# Designing a minibinder for a DUF3726 protein

The target is a DUF3726 domain-containing protein from Rhodobacterales.

Target sequence: MIVQAGDDWSLGEVQSLCVKAARGAGRAVGLAEDAGRAARWLHARGQDGTGALARLLQATDGLPVSKLVPRLPDFSPAHEGICPLVLGGYLSDMGTLPSGPIGPVWSPELLQPLLANLSASGVDVVFPPSVHEPVTARMMPRMTMLNPSQSRAEVSPETMDALLVFAARTYAPATAQSRAGAGSALSDND

Starting binder sequence: SREARREFRELVKKFLRFAEKLLHRADRNFDLAEAMEEQLEELREERDDDDDDDEEIEEAYEEAIEEFREKASSILASILREARNLIELARRL

Backbone model:
Amino acid sequence: MIVQAGDDWSLGEVQSLCVKAARGAGRAVGLAEDAGRAARWLHARGQDGTGALARLLQATDGLPVSKLVPRLPDFSPAHEGICPLVLGGYLSDMGTLPSGPIGPVWSPELLQPLLANLSASGVDVVFPPSVHEPVTARMMPRMTMLNPSQSRAEVSPETMDALLVFAARTYAPATAQSRAGAGSALSDND
Amino acid sequence: SREARREFRELVKKFLRFAEKLLHRADRNFDLAEAMEEQLEELREERDDDDDDDEEIEEAYEEAIEEFREKASSILASILREARNLIELARRL
């Protein structure tokens, strides 16, 4: 099977789709925007950010946010696994890397971009391979920066379909004029 | 002058992009505070009345909630401070 040039996605398209998918899955605005940036960051570095997000959203679909949050003080899961968007936001804003393993965490590769500000060269997230289960992860400062190497993202049809199902939940039956009026009324005359 | 006003408009555009990124961070901190609050409510519903550890655990949640709210408020204050700086600059034009 040959991937055509039109099957590749720009990093901006990936980011926008992932924001909409996370919103459709019920993540609040700030966490959804983090999801988009994290998926984009991973694809820019040759990693499957959209797949990681799709698996997270599928595994946690229908769960209230209280089941996605780490329990304090030990960062254990309140349910089957911690949401990496919640955990990453928590750790990033608190400014401290945990010294030991945390988890189980769903799709822990998403933590890597979310924690990048906690060390001069970013953070590695180490975890065993997993497809269907949350796993224990360890976070360690990197010695050298991991730089972007790609300007396009390859997204599998299965991942695309899953993300589009979630993104479709953001649809509201409203006219374009109604939405345009509400949004564009704040445009200034710059 | 026309050139000064064009440069000011560019500065305003840069501020608006900056503010949008900071508002995203503030939204995230408010979201995290709300998520932690929901967790705390569930902890309280499961609570054993005699447990020594429950009070310390609840305090850890309350501290995290307050920290996120304080960070969100600080971000909003920073945005307001920059907006005031732009208003003062505009008055000199």
């Amino acid at each position: 099977m040959i991937v055509q040039a039109g099957d590749d996605w720009s990093l901006g398209e990936v980011q926008s789709l992932c924001v909409k998918a996370a919103r459709g899955a019920g993540r609040a605005v700030g966490l959804a925007e983090d999801a988009g940036r994290a998926a984009r960051w991973l694809h820019a570095r040759g990693q499957d950010g959209t797949g990681a997000l799709a698996r997270l959203l599928q595994a946690t679909d229908g769960l209230p946010v209280s089941k996605l949050v780490p329990r304090l003080p030990d960062f254990s899961p309140a349910h089957e696994g911690i949401c990496p968007l919640v955990l990453g936001g928590y750790l990033s804003d608190m400014g401290t890397l945990p010294s030991g393993p945390i988890g189980p965490v769903w799709s822990p590769e998403l933590l890597q971009p979310l924690l990048a500000n906690l060390s001069a060269s970013g953070v590695d997230v180490v975890f065993p391979p997993s497809v269907h289960e949350p796993v224990t992860a360890r976070m360690m400062p990197r010695m050298t920066m991991l730089n972007p190497s790609q300007s396009r993202a390859e997204v599998s049809p299965e991942t695309m379909d899953a993300l589009l199902v979630f993104a479709a939940r953001t649809y509201a039956p409203a006219t374009a004029q109604s939405r345009a009026g509400a949004g564009s009324a704040l445009s200034d005359n710059d | 002058s026309r050139e000064a006003r064009r440069e000011f408009r560019e500065l305003v555009k840069k501020f608006l992009r900056f503010a949008e990124k900071l508002l995203h961070r503030a939204d995230r901190n408010f979201d995290l505070a709300e998520a932690m609050e929901e967790q705390l409510e569930e902890l309280r519903e499961e609570r054993d009345d005699d447990d020594d550890d429950d009070e310390e655990i609840e305090e850890a949640y309350e501290e995290a909630i307050e920290e996120f709210r304080e960070k969100a408020s600080s971000i909003l204050a920073s945005i307001l401070r920059e907006a005031r700086n732009l208003i003062e600059l505009a008055r000199r034009l």

All structures here are computer models, and the effects on binding are predicted from them rather than measured.

## Mutant 1

Q: What does E42D, in the binder's first helix, do to binding?

A: Predicted binding is essentially unchanged, so the starting design remains the current lead. The shorter aspartate keeps the hydrogen bond to target Ser66 but loses the salt bridge to target Lys67, while binder Glu38 takes over the packing against that serine. The salt bridge appears to contribute little.

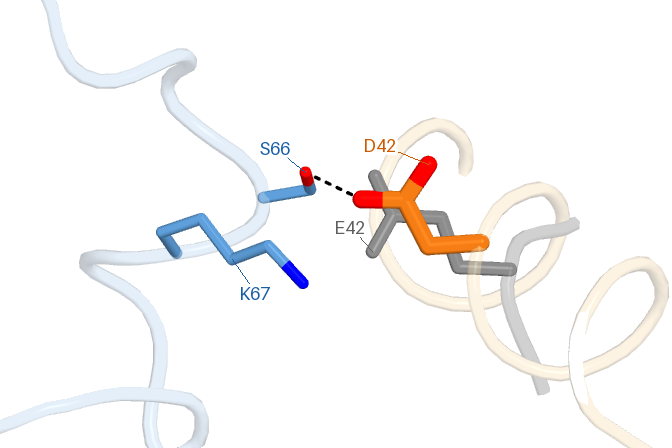
E42D beside target Ser66 and Lys67, with the old side chain gray, the new one orange and target residues blue. The close-ups each come from a single predicted structure, whose polar contacts are dashed; a bond that most other predictions lack is treated as absent in the text.

## Mutant 2

Q: How does D31T+L80E, with a mutation in each of the first two helices, fare?

A: Predicted binding is greatly improved, and this becomes the current lead. Binder Thr31 still touches target Ala28 but gives up the aspartate's contacts with target Gly30 and Leu31. Its neighbours step in: binder Asp27 hydrogen-bonds to the target backbone at Val29 and Gly30, and binder Arg28 meets target Leu31. Position 80 has no steady target contact before or after, so D31T is the likelier cause, though it is not isolated.

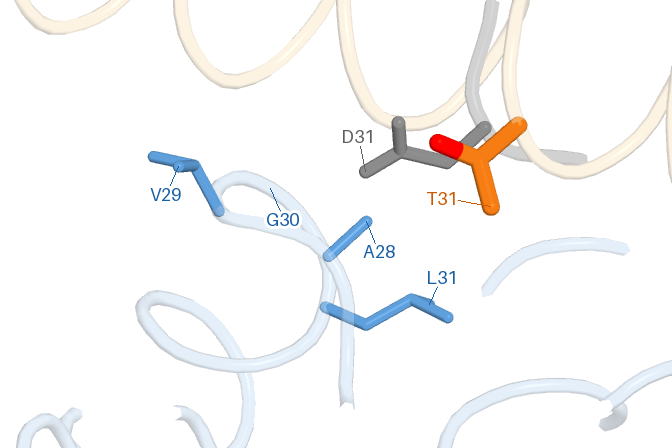
D31T with target Ala28, Val29, Gly30 and Leu31.

## Mutant 3

Q: What follows from D27N+E38D+E67I?

A: Predicted binding is reduced, and the mutations are dropped. Binder Asn27 keeps the backbone hydrogen bond to target Val29 but not to Gly30. Binder Asp38 only grazes target Ser66, and Ile67, on the second helix, rests against target Met94 as the glutamate did. Elsewhere, binder Asn29 loses its hydrogen bond to target Asp93. No single mutation can be blamed.

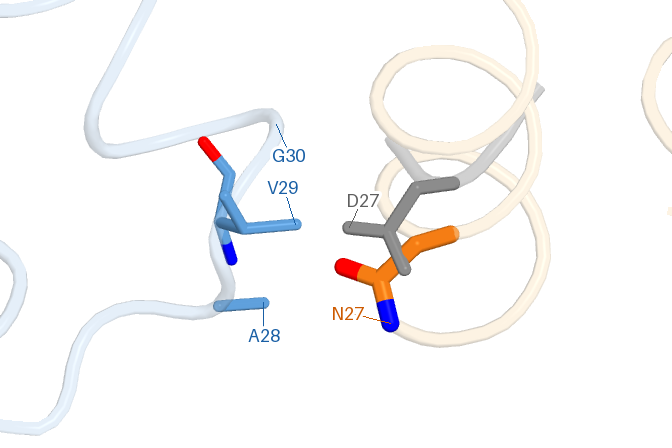
D27N near target Ala28, Val29 and Gly30.

## Mutant 4

Q: Does L32I, a swap between isomers in the first helix, matter?

A: It is predicted to strengthen binding and joins the current lead. Binder Leu32 lies against target Val86 and Gly89, whereas isoleucine lies against Gly89 and Tyr90. Binder Ile57 also reaches target Pro73, although a few other contacts lapse. Isoleucine branches closer to the backbone, a shape that may fit this target helix better.

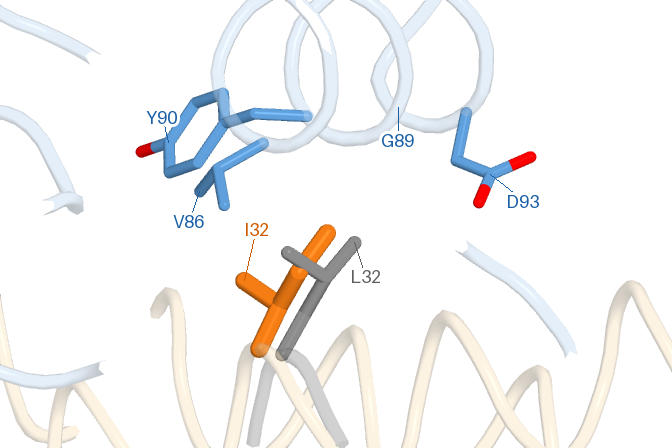
L32I with target Val86, Gly89, Tyr90 and Asp93.

## Mutant 5

Q: What happens when F68L replaces an aromatic ring on the second helix?

A: Predicted binding stays about level, and the current lead keeps Phe68. Leucine touches the same target residues, Tyr90 and Met94, suggesting that a somewhat smaller hydrophobic side chain can cover this patch without a ring.

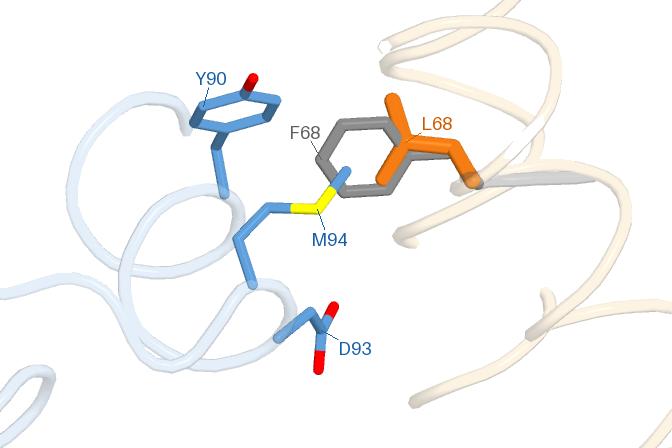
F68L beside target Tyr90, Asp93 and Met94.

## Mutant 6

Q: What is the effect of T31S+M36Q, both in the first helix?

A: The pair is predicted to weaken binding and is not kept. Without threonine's methyl group, binder Ser31 only brushes target Ala28. The polar Gln36 likewise loses most of the binder methionine's contact with target Leu72 and Tyr90. Poorer nonpolar packing at either site could explain the result.

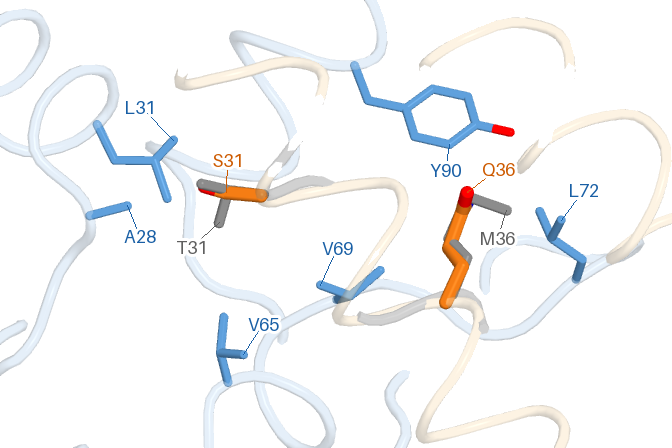
M36Q and T31S with target Ala28, Leu31, Val65, Val69, Leu72 and Tyr90.

## Mutant 7

Q: How does L11F+D27N, also in the first helix, compare with the current lead?

A: Predicted binding is about the same, so neither mutation is carried forward. Binder position 11 has no steady target contact with either side chain. Binder Asn27 keeps the hydrogen bond to target Gly30 and trades the one to Val29 for packing against these residues, apparently an even exchange.

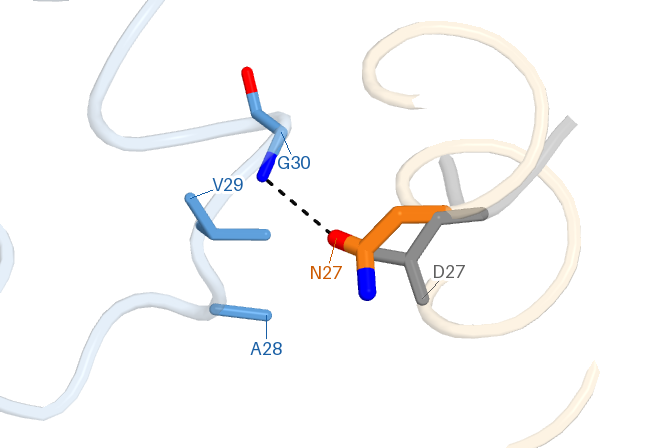
D27N alongside target Ala28, Val29 and Gly30.

## Mutant 8

Q: What does removing a second-helix charge with E67Q do?

A: It leaves predicted binding practically unchanged, and the current lead stands. Binder Gln67 leans on target Met94 just as glutamate does. This contact with a nonpolar side chain seems not to need a charge.

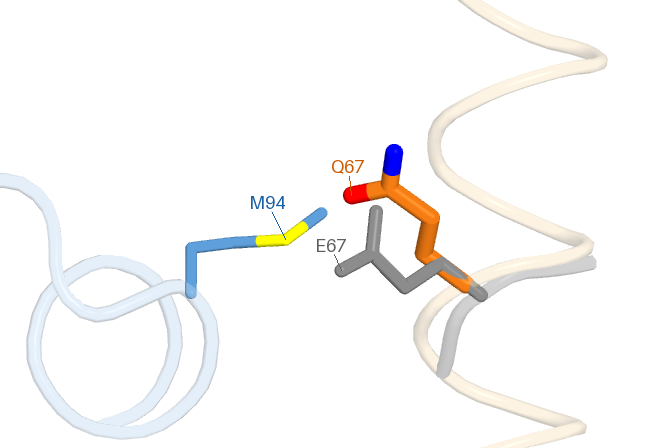
E67Q next to target Met94.

## Mutant 9

Q: What comes of R25I+I32M+E38L, which makes the first helix more hydrophobic?

A: Predicted binding is sharply reduced, and the mutant is set aside. Binder Ile25 cannot form arginine's salt bridge to target Asp93, and binder Leu38 loses glutamate's hydrogen bond to target Ser66. Binder Met32 leaves target Gly89 for Val69 and Val86 while staying on Tyr90. The binder's Glu67 and Phe68 also come away from target Met94, so the cost may be spread over polar and nonpolar contacts.

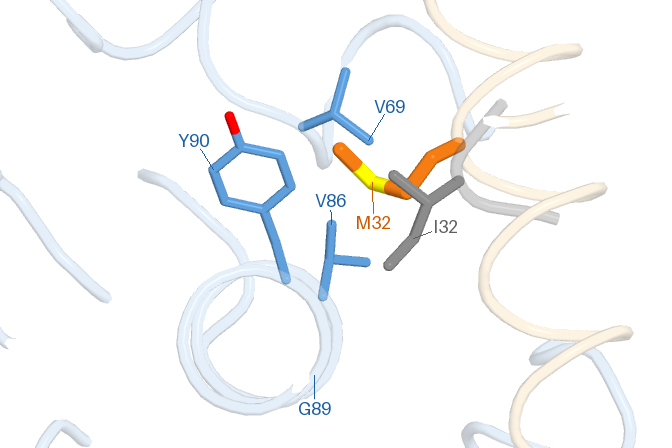
I32M among target Val69, Val86, Gly89 and Tyr90.

## Mutant 10

Q: How do the conservative mutations E42Q+Y61F fare?

A: Together they are predicted to weaken binding, so the current lead stays. Binder position 42 only skims target Ser66 either way. On the second helix, binder Phe61 touches target Arg71 and Leu72 but, lacking tyrosine's hydroxyl, loses the hydrogen bond to the Leu72 backbone. That loss is a plausible cause, though the pair does not isolate it.

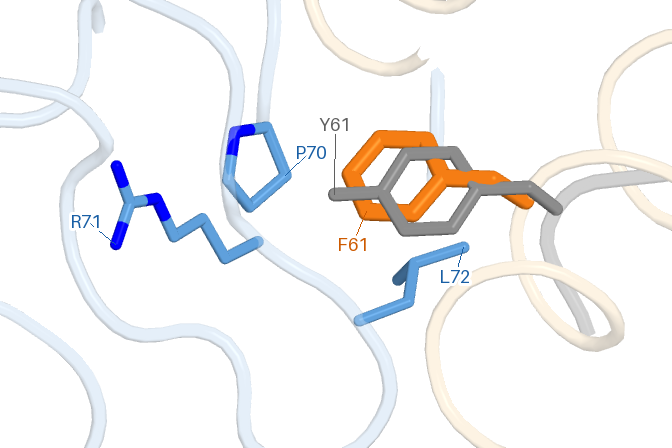
Y61F with target Pro70, Arg71 and Leu72.

## Mutant 11

Q: What does H24F+A35L+E67D change?

A: Predicted binding hardly moves, and none of these is kept. In the binder's first helix, Phe24 covers target Val29 and Glu33 as histidine does, while Leu35 adds target Ser66 to alanine's contacts with Val65 and Val69. The shorter binder Asp67 nearly loses target Met94. Small gains and losses may cancel.

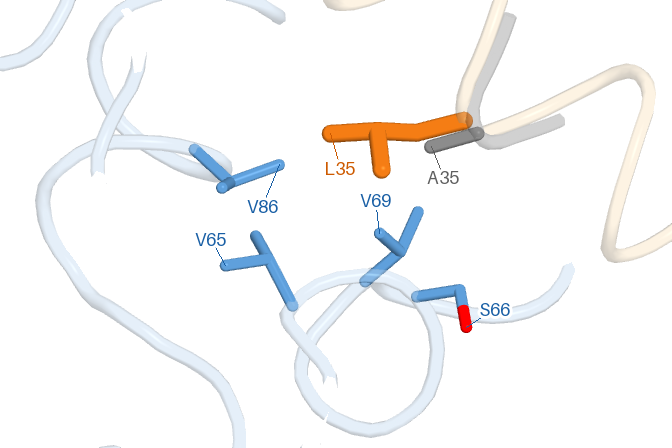
A35L beside target Val65, Ser66, Val69 and Val86.

## Mutant 12

Q: Where does H24Y+A60E+I79V leave the design?

A: Predicted binding is effectively unchanged, and the current lead is retained. Binder Tyr24 preserves the contacts with target Val29 and Glu33, suggesting that various rings fit there. On the binder's second helix, Glu60 reaches target Leu72 and Pro73, while position 79 still makes no steady contact. The added packing brings no evident net benefit.

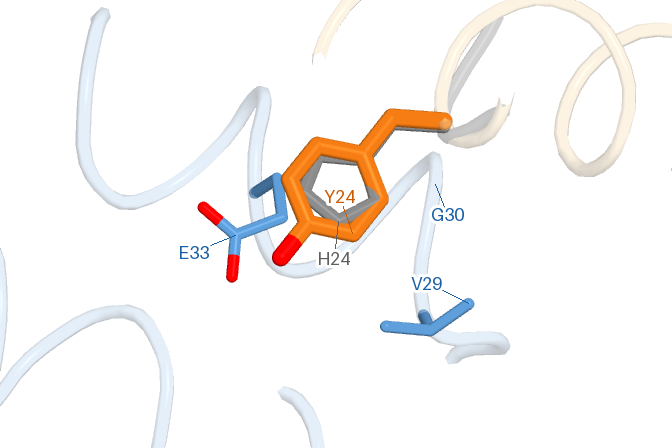
H24Y near target Val29, Gly30 and Glu33.

## Mutant 13

Q: What happens with the larger ring of F68W?

A: Predicted binding is reduced, so binder Phe68 stays. Tryptophan retains target Tyr90 and Met94 and adds Asp93, but binder Ile32 parts from target Gly89 and binder Met36 from target Leu72. Since leucine is tolerated here, the likely problem is extra bulk disturbing nearby packing.

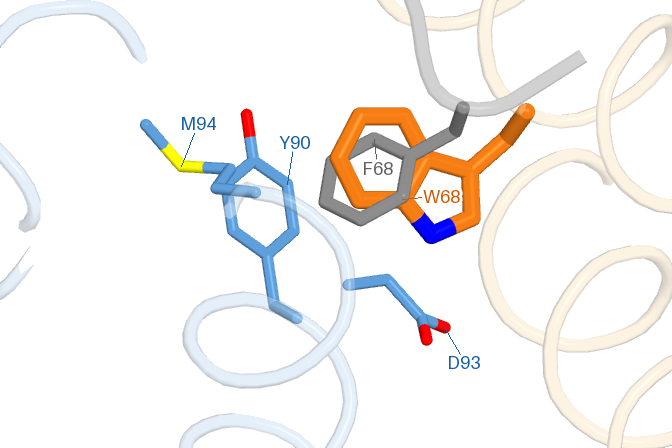
F68W with target Tyr90, Asp93 and Met94.

## Mutant 14

Q: What is the effect of Y61I on its own?

A: It is predicted to weaken binding greatly and is discarded. Binder Ile61 still touches target Leu72 but makes no hydrogen bond to its backbone, and binder Gln39 loses its bond to the backbone of target Val69. Together with the mutant containing Y61F, this suggests that tyrosine's reach and hydroxyl help hold this target loop.

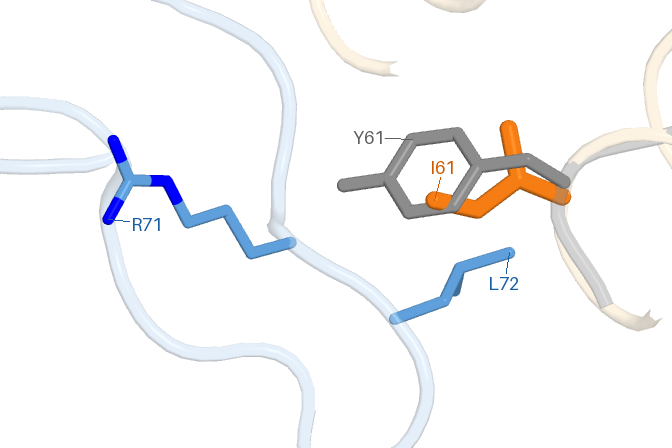
Y61I beside target Arg71 and Leu72.

## Mutant 15

Q: How does the design respond to R28G+E38Y in the first helix?

A: Predicted binding is much reduced, and the current lead stands. The mutant cannot be placed reliably on the target, so its contacts are unknown. In the current lead, Arg28 lies along target Gly30, Leu31 and Gly89 and forms salt bridges with target Asp34 and Asp93. Glycine removes that side chain and tends to destabilize helices. This probably matters, but replacing binder Glu38, which hydrogen-bonds to target Ser66, may contribute.

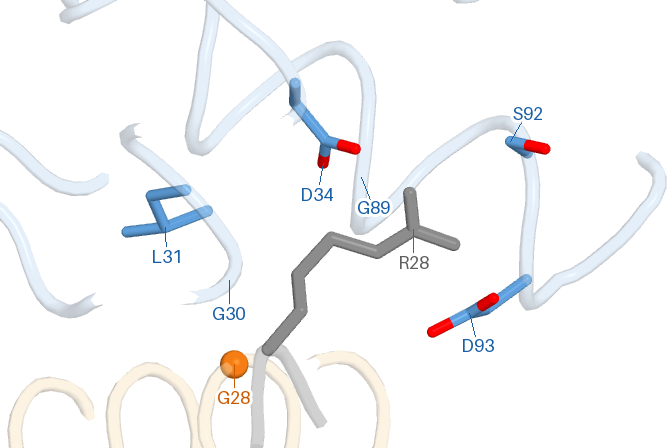
R28G with target Gly30, Leu31, Asp34, Gly89, Ser92 and Asp93.

## Mutant 16

Q: What results from D27N+N29Q+A35G, all in the first helix?

A: Predicted binding is improved, and all three mutations enter the current lead. The longer binder Gln29 adds a hydrogen bond to target Asp93, while binder Arg25 loses its salt bridge there. Binder Asn27 nestles against target Val29 and Gly30, bonding to the latter's backbone, and binder Gly35 largely withdraws from target Val65 and Val69. D27N makes little difference in mutant 7, so the Gln29 bond is a reasonable but unproven explanation.

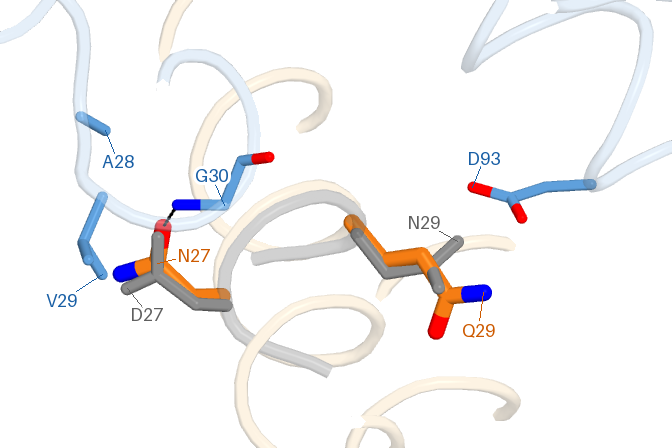
D27N and N29Q with target Ala28, Val29, Gly30 and Asp93.

## Mutant 17

Q: How does H24Y+M36L+I57T compare with the current lead?

A: Predicted binding is much the same, and the mutations are not adopted. Binder Tyr24 again matches histidine's contacts. Binder Leu36 touches target Leu72 instead of Tyr90, perhaps an equivalent hydrophobic contact, and position 57 on the binder's second helix remains at the fringe of the interface.

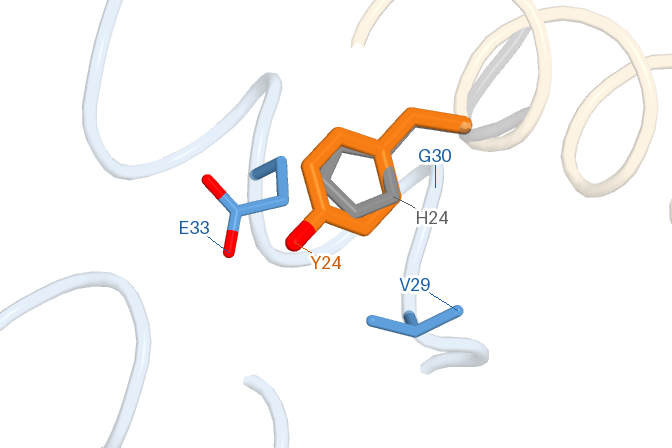
H24Y alongside target Val29, Gly30 and Glu33.

## Mutant 18

Q: What does E38D+Q39K+Y61R, which adds positive charge, do?

A: Predicted binding is strongly reduced, so the current lead remains. Binder Asp38 loses the hydrogen bond to target Ser66, and binder Lys39 bonds to the target backbone at Ala78 instead of Ser66 and Val69. Binder Arg61 keeps the bond to target Leu72 but sits near the likewise positive target Arg71. Repulsion and displaced hydrogen bonds may both contribute.

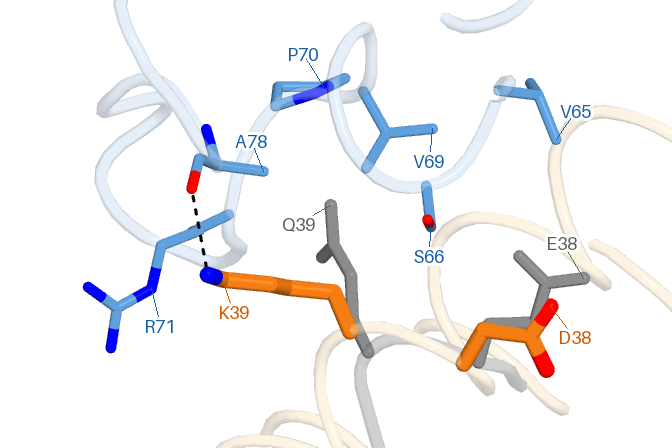
Q39K and E38D with target Val65, Ser66, Val69, Pro70, Arg71 and Ala78.

## What this target wants from a binder

The best design overall is mutant 16, carrying D27N+N29Q+D31T+L32I+A35G+L80E. Its predicted binding is greatly improved over the start, and its interface is modelled with confidence.

Final binder sequence: SREARREFRELVKKFLRFAEKLLHRANRQFTIAEGMEEQLEELREERDDDDDDDEEIEEAYEEAIEEFREKASSILASIEREARNLIELARRL

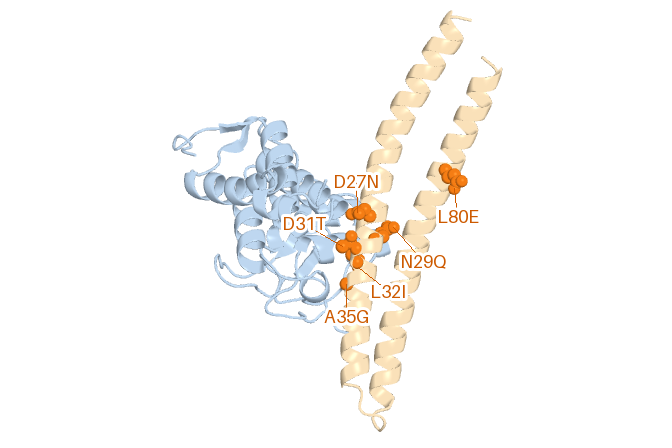
The final complex, with the target pale blue, the binder pale orange and side chains that differ from the start as orange spheres.

On the binder's first helix, the predictions favor Arg28 between target Asp34 and Asp93, and the branched, hydrophobic Ile32 against target Tyr90. They also favor designs with amides at binder positions 27 and 29, threonine at 31, a nonpolar residue at 36, and Glu38 and Gln39 hydrogen-bonding around target Ser66. Of these preferences, only Ile32 rests on a single mutation.

On the second helix, they favor binder Tyr61 bonding to the backbone of target Leu72, and phenylalanine or leucine at 68 against target Tyr90 and Met94. Binder positions 24, 42 and 67 appear more permissive.

The predictions argue most directly against isoleucine at binder position 61 and tryptophan at 68. Combined mutations also caution against removing Arg28, making position 36 polar, or placing positive charge beside target Arg71.